Side-chain recognition between a minibinder and a Fur family regulator

Target, a Fur family transcriptional regulator: MSELKLSVIQQRVLTILQNEQKAISAYALLEKVKPYGLQSPVQIYRILKKLSGYGLILRLDTLNKYLAYELKNKQNYLLVTICTECQTVQILDSPQFTQVIEQSLVHQDFSPKHHCLELLGQCALCFSKRNKPFIKISEKANG

Starting design, a minibinder of 65 residues: GFTLEFVAGGQMLELTLRMSREVFRGVRKAFREYLEQGEKTVEEAVVQLFRLTIYFRELARRRRQ

This is the structural model for those sequences.
């Protein structure tokens, strides 16, 4: 597919996401599209599913939020960092991470649907204010 | 699960890992030694953590045979 045609409403949703400097929730997005006649949560989720399938947006599972991001290669794996203090999001396209994931799957009968690793932490700015130790180990029972 | 906190790329990162205590102990020790070699990027640290996890899980699997 060398050229993609979006419906008018799909393009408006994408444009709103492109103008945001941060990830936003489906409900926040719904509020922004109400002037264009879209008021149903079902409709917004359908649009988001389509845009995600086209590789034009990314859903951050940890935050349950969306941001515009155009995948260059659907086979690549992305490293995503999320600062727990300020919610700054960084997306790292890592060839070395893609290579490691691909190597681990060579003999597996498994095809990942989502190519993102979401890492929580503190961005450089927030971390520089805290002076925390390098590695801290804890054990938690998760049932 | 086991929680690791570490610094890479000037950032603090946190991961919760689902593995046996035997595997975690091996990964933690080797990962700490790796990070102590010098500053690592986020990419380098995460890739190495993944590689160590694969290695120690395979080592543990062989020891059960």
């Amino acid at each position: 597919m060398s050229e993609l045609k979006l419906s008018v409403i799909q393009q408006r949703v994408l444009t709103i996401l492109q103008n945001e400097q941060k990830a936003i929730s489906a409900y926040a997005l719904l509020e922004k599209v109400k002037p264009y006649g879209l008021q149903s949560p079902v409709q917004i989720y359908r649009i988001l599913k389509k845009l995600s399938g086209y590789g034009l947006i990314l859903r951050l599972d940890t935050l349950n939020k969306y941001l515009a991001y155009e995948l260059k290669n659907k086979q690549n794996y992305l490293l995503v960092t999320i600062c727990t203090e300020c919610q700054t999001v960084q997306i790292l396209d890592s060839p070395q991470f893609t290579q490691v994931i691909e190597q681990s799957l060579v003999h597996q009968d498994f095809s990942p649907k989502h190519h993102c690793l979401e890492l929580l932490g503190q961005c450089a700015l927030c971390f520089s204010k805290r002076n925390k130790p390098f590695i801290k180990i804890s054990e938690k029972a998760n049932g | 699960g086991f929680t690791l906190e570490f610094v890479a790329g000037g950032q603090m990162l946190e991961l919760t890992l689902r593995m046996s205590r035997e595997v975690f102990r091996g990964v933690r020790k080797a990962f700490r030694e790796y990070l102590e070699q010098g500053e690592k990027t986020v990419e380098e640290a995460v890739v190495q953590l993944f590689r160590l996890t694969i290695y120690f899980r395979e080592l543990a699997r062989r020891r059960r045979q």

The site combined strands and a helix of the target. The binder's first strand ran along target K136 to E139, and its second paired with target L120 and Q122. Its first helix lay against target I135 and I137, while its second covered target L79, L92 and S94 and the helical face bearing Q96, F97, V100 and I101.

All structures and outcomes described here were computed, and none came from a binding measurement. Each mutant was built on, and compared with, the best design up to that point, called the incumbent. Mutations were always in the binder; residues numbered 79 and above belong to the target.

Mutant 1. F50N and R51H altered the second helix, where F50 had packed against target V100 and I101 and R51 had grazed V100. The pair was predicted to destabilize the complex greatly. No reliable pose emerged, plausibly because a small, polar asparagine could not cover the hydrophobic patch as the ring had.

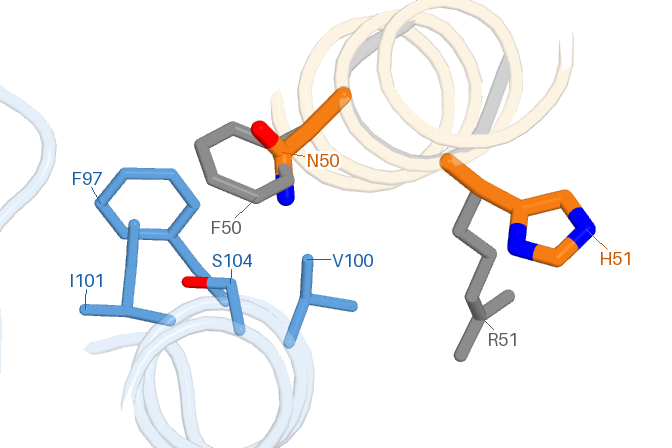
F50N and R51H, overlaid on the incumbent's pose near F97, V100, I101 and S104, with old side chains in gray, new ones in orange and target residues in blue. Dashes in these pictures mark polar contacts in a single prediction; the discussion ignores those that don't recur across predictions.

Mutant 2. E5L and F6P fell in the first strand. E5 had packed against target K136 and hydrogen-bonded to it through the backbone, while F6 had brushed F134 and I135. The calculation strongly disfavored the mutant and could not place it with confidence. Proline lacks an amide hydrogen and restricts the backbone, so it may have distorted the strand.

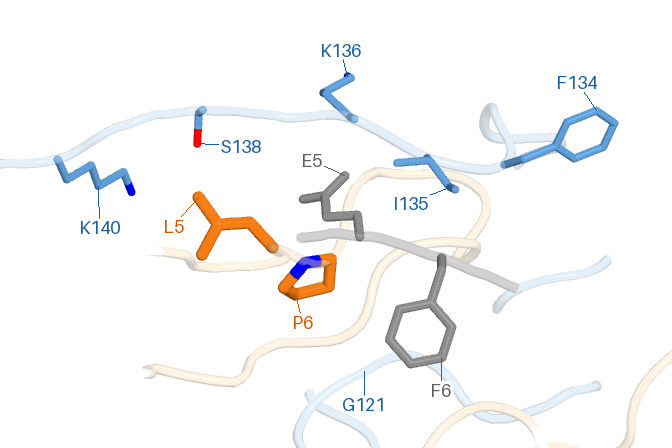
E5L and F6P, overlaid on the incumbent's pose beside target F134, I135 and K136.

Mutant 3. E5Q neutralized the residue paired with target K136, and E43K reversed the charge of a second-helix residue that had packed on and hydrogen-bonded to target S94. Predicted affinity was lower. The pose was uncertain, leaving no contacts from which to apportion the loss.

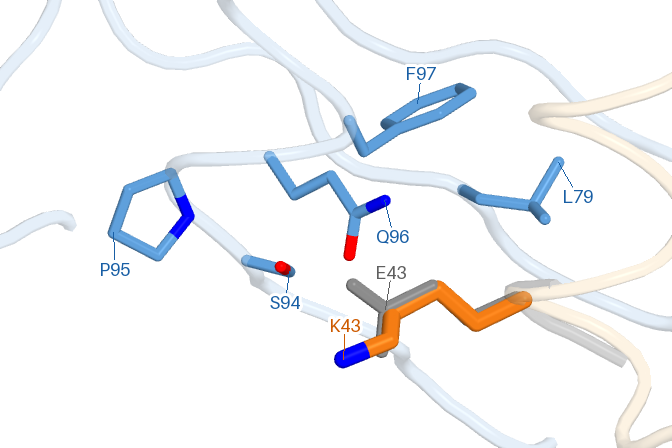
E43K near target L79, S94, Q96 and F97.

Mutant 4. Q11W and M12K changed the second strand. Q11 had hydrogen-bonded to target Q90 and touched C123 and A124; M12 had paired with the backbone of Q122 and packed on Q122 and F127. The mutations were predicted to stabilize the complex greatly, and this mutant became the incumbent. W11 spread across target T81, I82, C83, Q90, Q122 and C123, while K12 kept the backbone bond and the F127 contact. Binder L13 also gained T81, and F50 gained L117. The broad indole ring probably buried more surface than glutamine could, although its effect was not separated from that of K12.

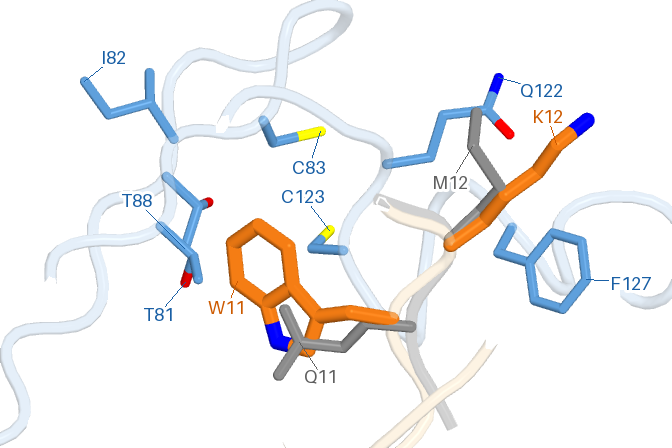
Q11W and M12K among target T81, I82, C83, Q122, C123 and F127.

Mutant 5. W11Q restored glutamine in place of the ring lying over target T81 to C83, and E14M replaced a second-strand residue backbone-bonded to target L120. Predicted affinity fell sharply. Q11 recovered its hydrogen bond to Q90 but otherwise packed only on C123, and M14 scarcely reached L120. The recently gained contacts of L13 and F50 vanished, although binder R28 formed a salt bridge with target E139. This suggested that the tryptophan's packing was worth more than the polar bond, but weaker strand pairing at position 14 could also have contributed.

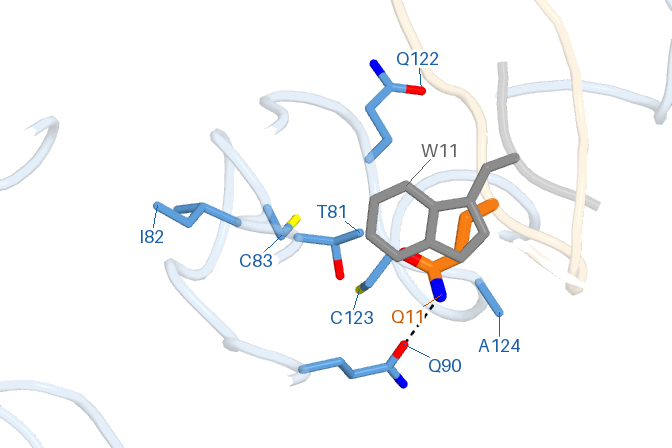
W11Q beside target T81, C83, Q90 and C123.

Mutant 6. E43Y and F50Y put tyrosines on the second helix, where E43 had bonded to target S94 and F50 had packed on V100, I101 and L117. The calculation disfavored them by a wide margin. Y43 lay on S94, Q96 and F97 without the hydrogen bond, and Y50 exchanged L117 for S104. Binder V47 lost target Q96, and I54 lost Q103. The added bulk may have shifted the helix, and a hydroxyl may have been ill suited to the nonpolar surface near L117.

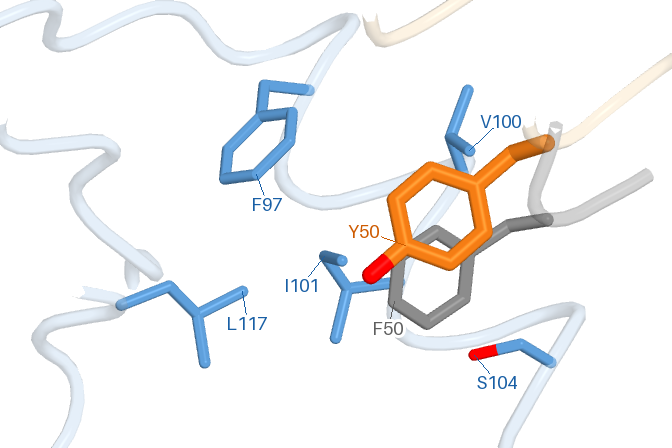
F50Y with target V100, I101, S104 and L117.

Mutant 7. W11Y reduced the ring covering target T81 to C83, and L15E put a charge on the second strand where leucine had packed against target L119. A large destabilization was predicted, with no dependable pose. Burying a carboxylate against leucine would be costly, so the result did not establish whether tyrosine alone could serve at position 11.

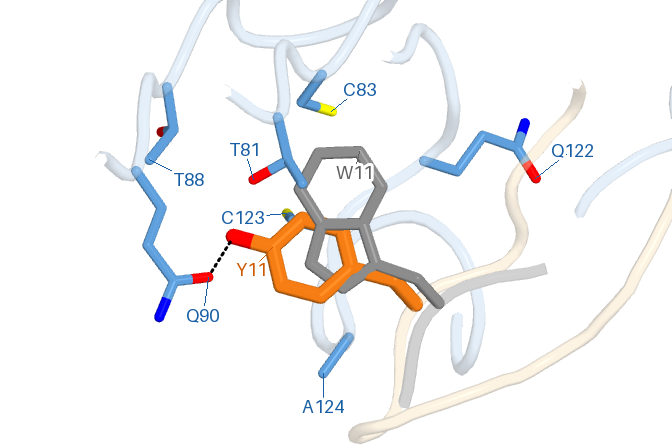
W11Y near target T81, C83, Q90 and C123.

Mutant 8. L13V shortened a second-strand side chain that had touched target T81 and L119, and E43Y again replaced the partner of target S94. Predicted affinity was much lower, and the binder's placement was unresolved. Valine may have been too short to span its patch, tyrosine too bulky for its own, or both.

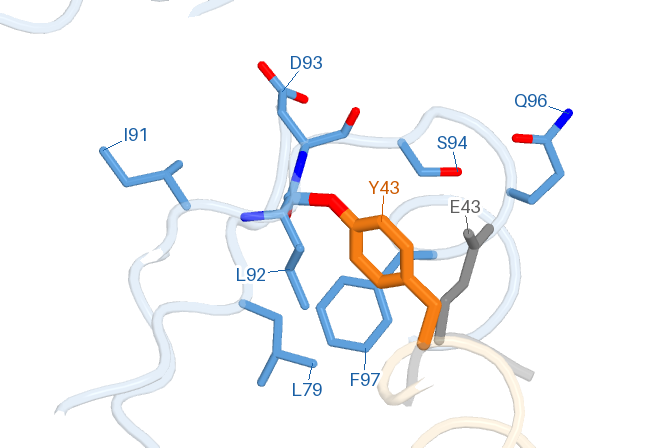
E43Y near target L79, L92, S94 and F97.

Mutant 9. K12L and E14P replaced the residues whose backbones had paired with target Q122 and L120, respectively; K12 had also packed on F127. The mutant was heavily disfavored by the calculation. No firm pose was found. Proline was the likelier cause, since it cannot donate a backbone hydrogen bond and fits poorly within a paired strand.

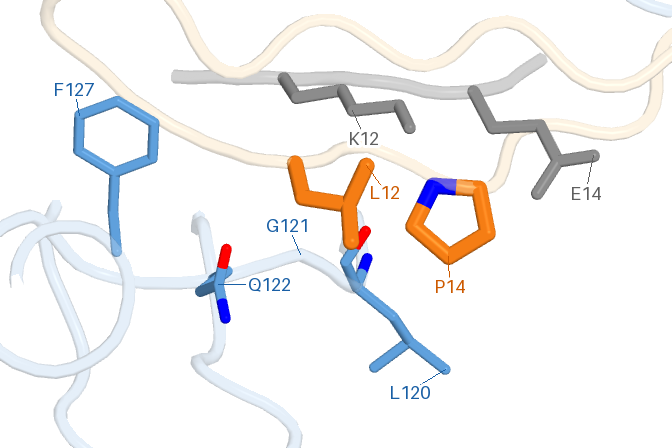
K12L and E14P opposite target L120, G121, Q122 and F127.

Mutant 10. L13A trimmed the side chain resting on target T81 and L119, while E14L changed the neighbor paired with L120. Together they were predicted to destabilize the complex severely, and no trustworthy pose resulted. Leucine could in principle have kept the backbone bond, which made lost hydrophobic packing at position 13 the simpler explanation.

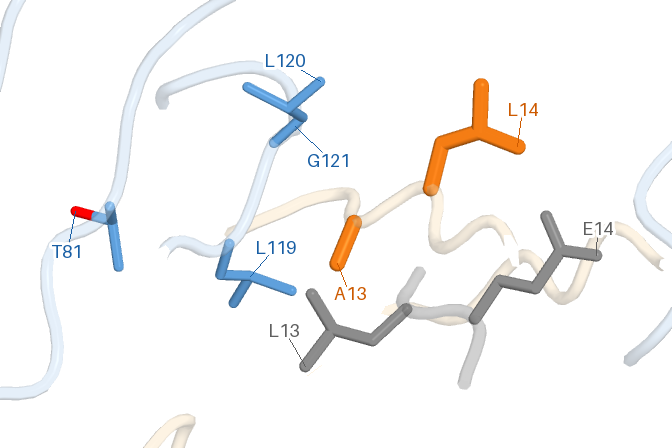
L13A and E14L beside target T81, L119 and L120.

Mutant 11. F2Y changed a first-strand residue that had no persistent target contact in the incumbent, and E43V removed the carboxylate beside target S94. The calculation favored this mutant, which became the incumbent. Y2 likewise made no lasting contact, but V43 packed on L92 as well as S94, and binder V47 gained target V100. A compact hydrophobic group may have seated the helix more closely, repaying the lost hydrogen bond, although neither mutation was tested alone.

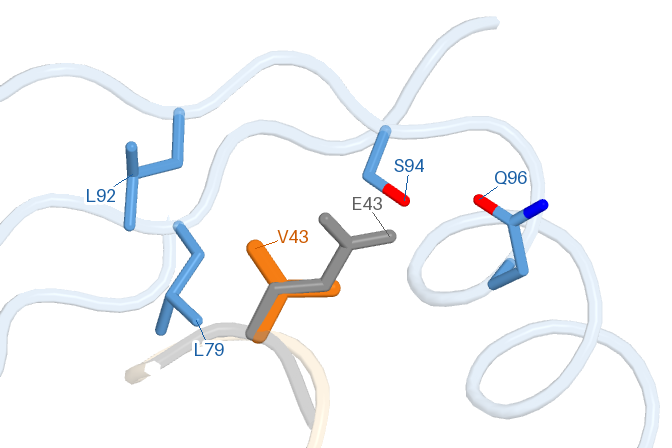
E43V among target L79, L92, S94 and Q96.

Mutant 12. V43A pared back the side chain on target L92 and S94, and R51Y replaced an arginine that had only skimmed target V100. Predicted affinity dropped steeply, and the pose became unreliable. Alanine may have left a gap beside L92, though an effect of the new ring at position 51 could not be excluded.

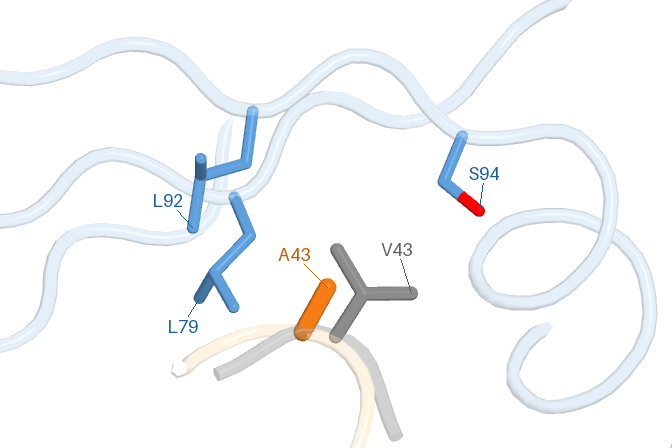
V43A near target L79, L92 and S94.

Mutant 13. G10S changed a loop glycine lying lightly against target C123, A124 and F127, and F50L replaced the ring on target V100, I101 and L117. The pair was predicted to destabilize the complex. S10 made the same faint contacts as glycine. L50 packed on F97 and V100 but gave up I101 and L117, and binder I54 lost Q103. Leucine apparently offered the hydrophobicity of phenylalanine without its reach.

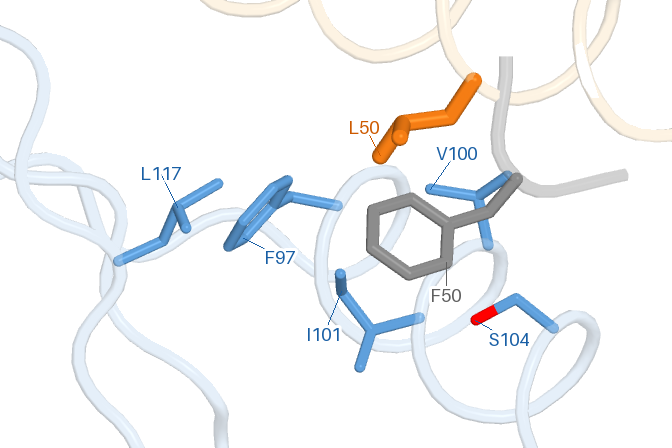
F50L with target F97, V100, I101 and L117.

Mutant 14. L15M altered a residue packed on target L119, and R18P altered a loop residue with no stable target contact. Predicted affinity was higher, and both mutations passed into the new incumbent. M15 still packed on L119, and P18 made no steady contact, so the contacts did not explain the gain. Flexible methionine may have fitted more closely, or proline may have stiffened the loop.

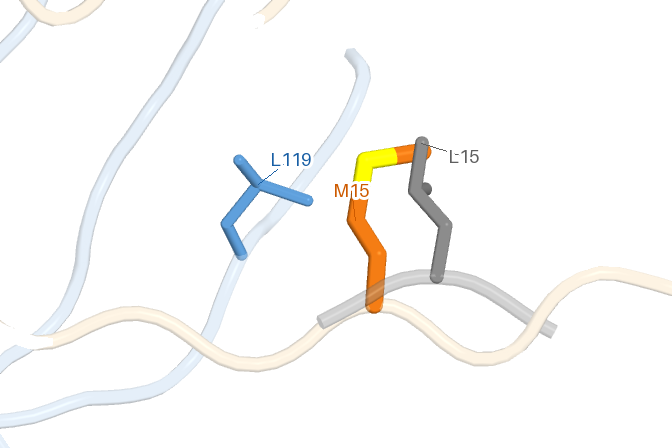
L15M against target L119.

Mutant 15. G1H and G10L gave side chains to the amino-terminal glycine, which had grazed target K140 and N142, and to the loop glycine near C123, A124 and F127. The calculation disfavored the combination. H1 stayed in only glancing contact, now including A141, while L10 packed on A124. The extra packing did not account for a loss; the loop may have needed the backbone freedom of glycine.

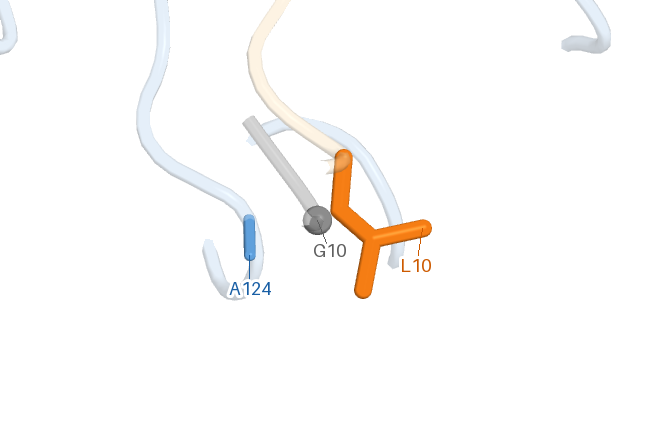
G10L next to target A124.

Mutant 16. G1S changed the terminal residue near target K140 and N142, and Y2W enlarged a ring that by then packed on target E139. Predicted affinity was essentially unchanged, and the incumbent was retained. S1 formed a backbone hydrogen bond with N142, and W2 covered E139, K140 and A141. Contacts so near the ends of both chains may have been too mobile to add much.

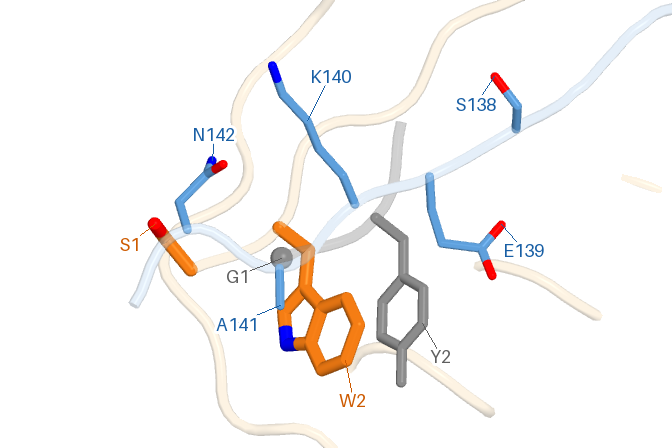
Y2W and G1S along target E139, K140, A141 and N142.

Mutant 17. E5Y and F6G returned to the first strand, where E5 by then only brushed target F134 and K136, and F6 only F134. The complex was predicted to be much less stable, and no confident placement was obtained. Such faint contacts hardly explained the loss; glycine, a poor strand former, may have weakened the binder's own fold.

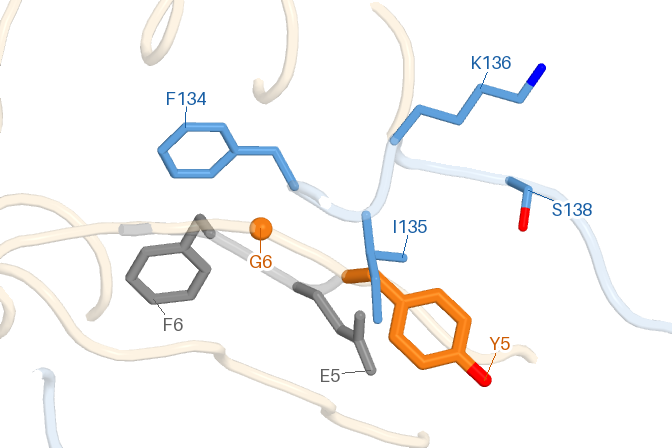
E5Y and F6G near target F134, I135 and K136.

Mutant 18. L13D introduced a charge where leucine had packed on target T81 and L119, and I54M replaced a second-helix residue resting on target Q103 and S104. The calculation disfavored the mutant strongly and yielded no credible pose. Aspartate probably suited position 13 poorly, being short, charged and costly to bury against L119.

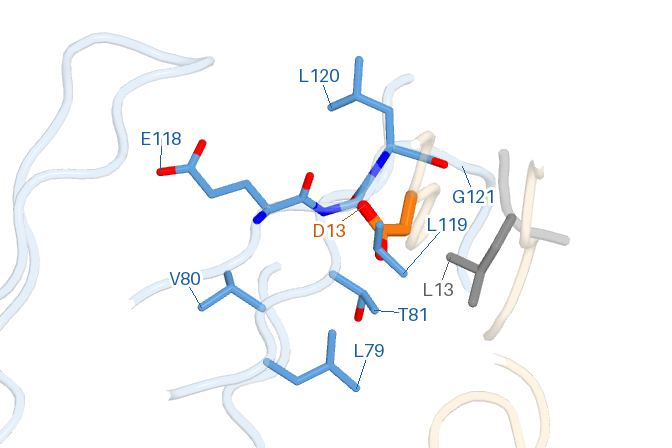
L13D, overlaid on the incumbent's pose near target L79, T81 and L119.

Mutant 19. L13V shortened the side chain on target T81 and L119, while F50W enlarged the ring on target V100, I101 and L117. Predicted affinity was far lower. V13 kept L119 but lost T81. W50 retained V100 and I101 and packed on and hydrogen-bonded to S104, but lost L117, and binder I54 left both Q103 and S104. As with tyrosine, the larger ring seemed to displace its helical neighbor, and the new hydrogen bond evidently did not offset the combined losses.

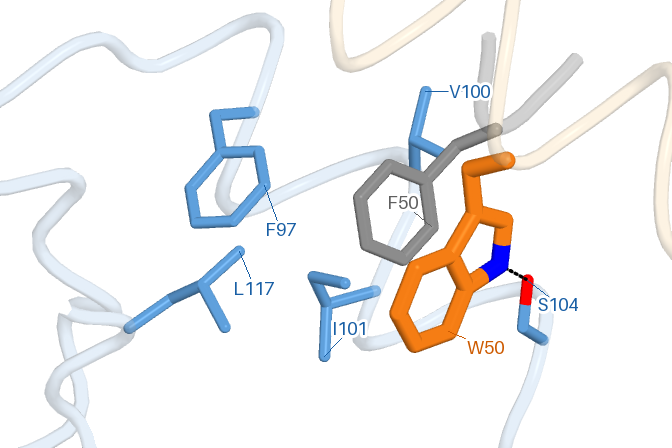
F50W among target V100, I101, S104 and L117.

The best design overall was mutant 14, which carried F2Y, Q11W, M12K, L15M, R18P and E43V. Its interface was modelled with confidence, and its predicted affinity was far higher than that of the starting design.

Final design: GYTLEFVAGGWKLEMTLPMSREVFRGVRKAFREYLEQGEKTVVEAVVQLFRLTIYFRELARRRRQ

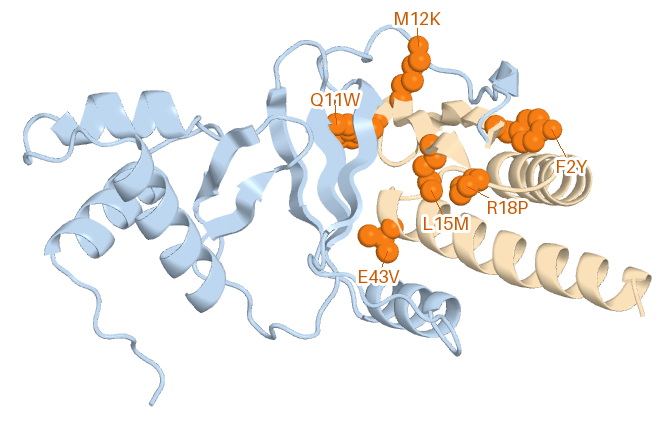
The whole final complex, with the target in pale blue, the binder in pale orange and side chains that differ from the start as orange spheres.

The predictions favored a binder that engaged the target with both a paired strand and a hydrophobic helix face. On the strand, they favored tryptophan at position 11 over target T81 to C83, intact backbone bonds from positions 12 and 14 to target Q122 and L120, and nonpolar side chains against target L119: leucine at 13 and methionine, or somewhat less favorably leucine, at 15. On the helix, they favored compact valine at 43 against target L92 and S94, and phenylalanine at 50, which alone among the residues tried was seen to reach V100, I101 and L117 together. Binder V42, V46, V47 and I54 completed that face.

The designs that the calculation disfavored suggested avoiding proline or glycine within the strands, charged or shortened side chains facing L119, lysine, tyrosine or alanine at 43, and replacement of G10 or F50. Extra contacts at the amino terminus brought no predicted benefit. Because every mutant carried a pair of mutations, these preferences for single positions remained inferences.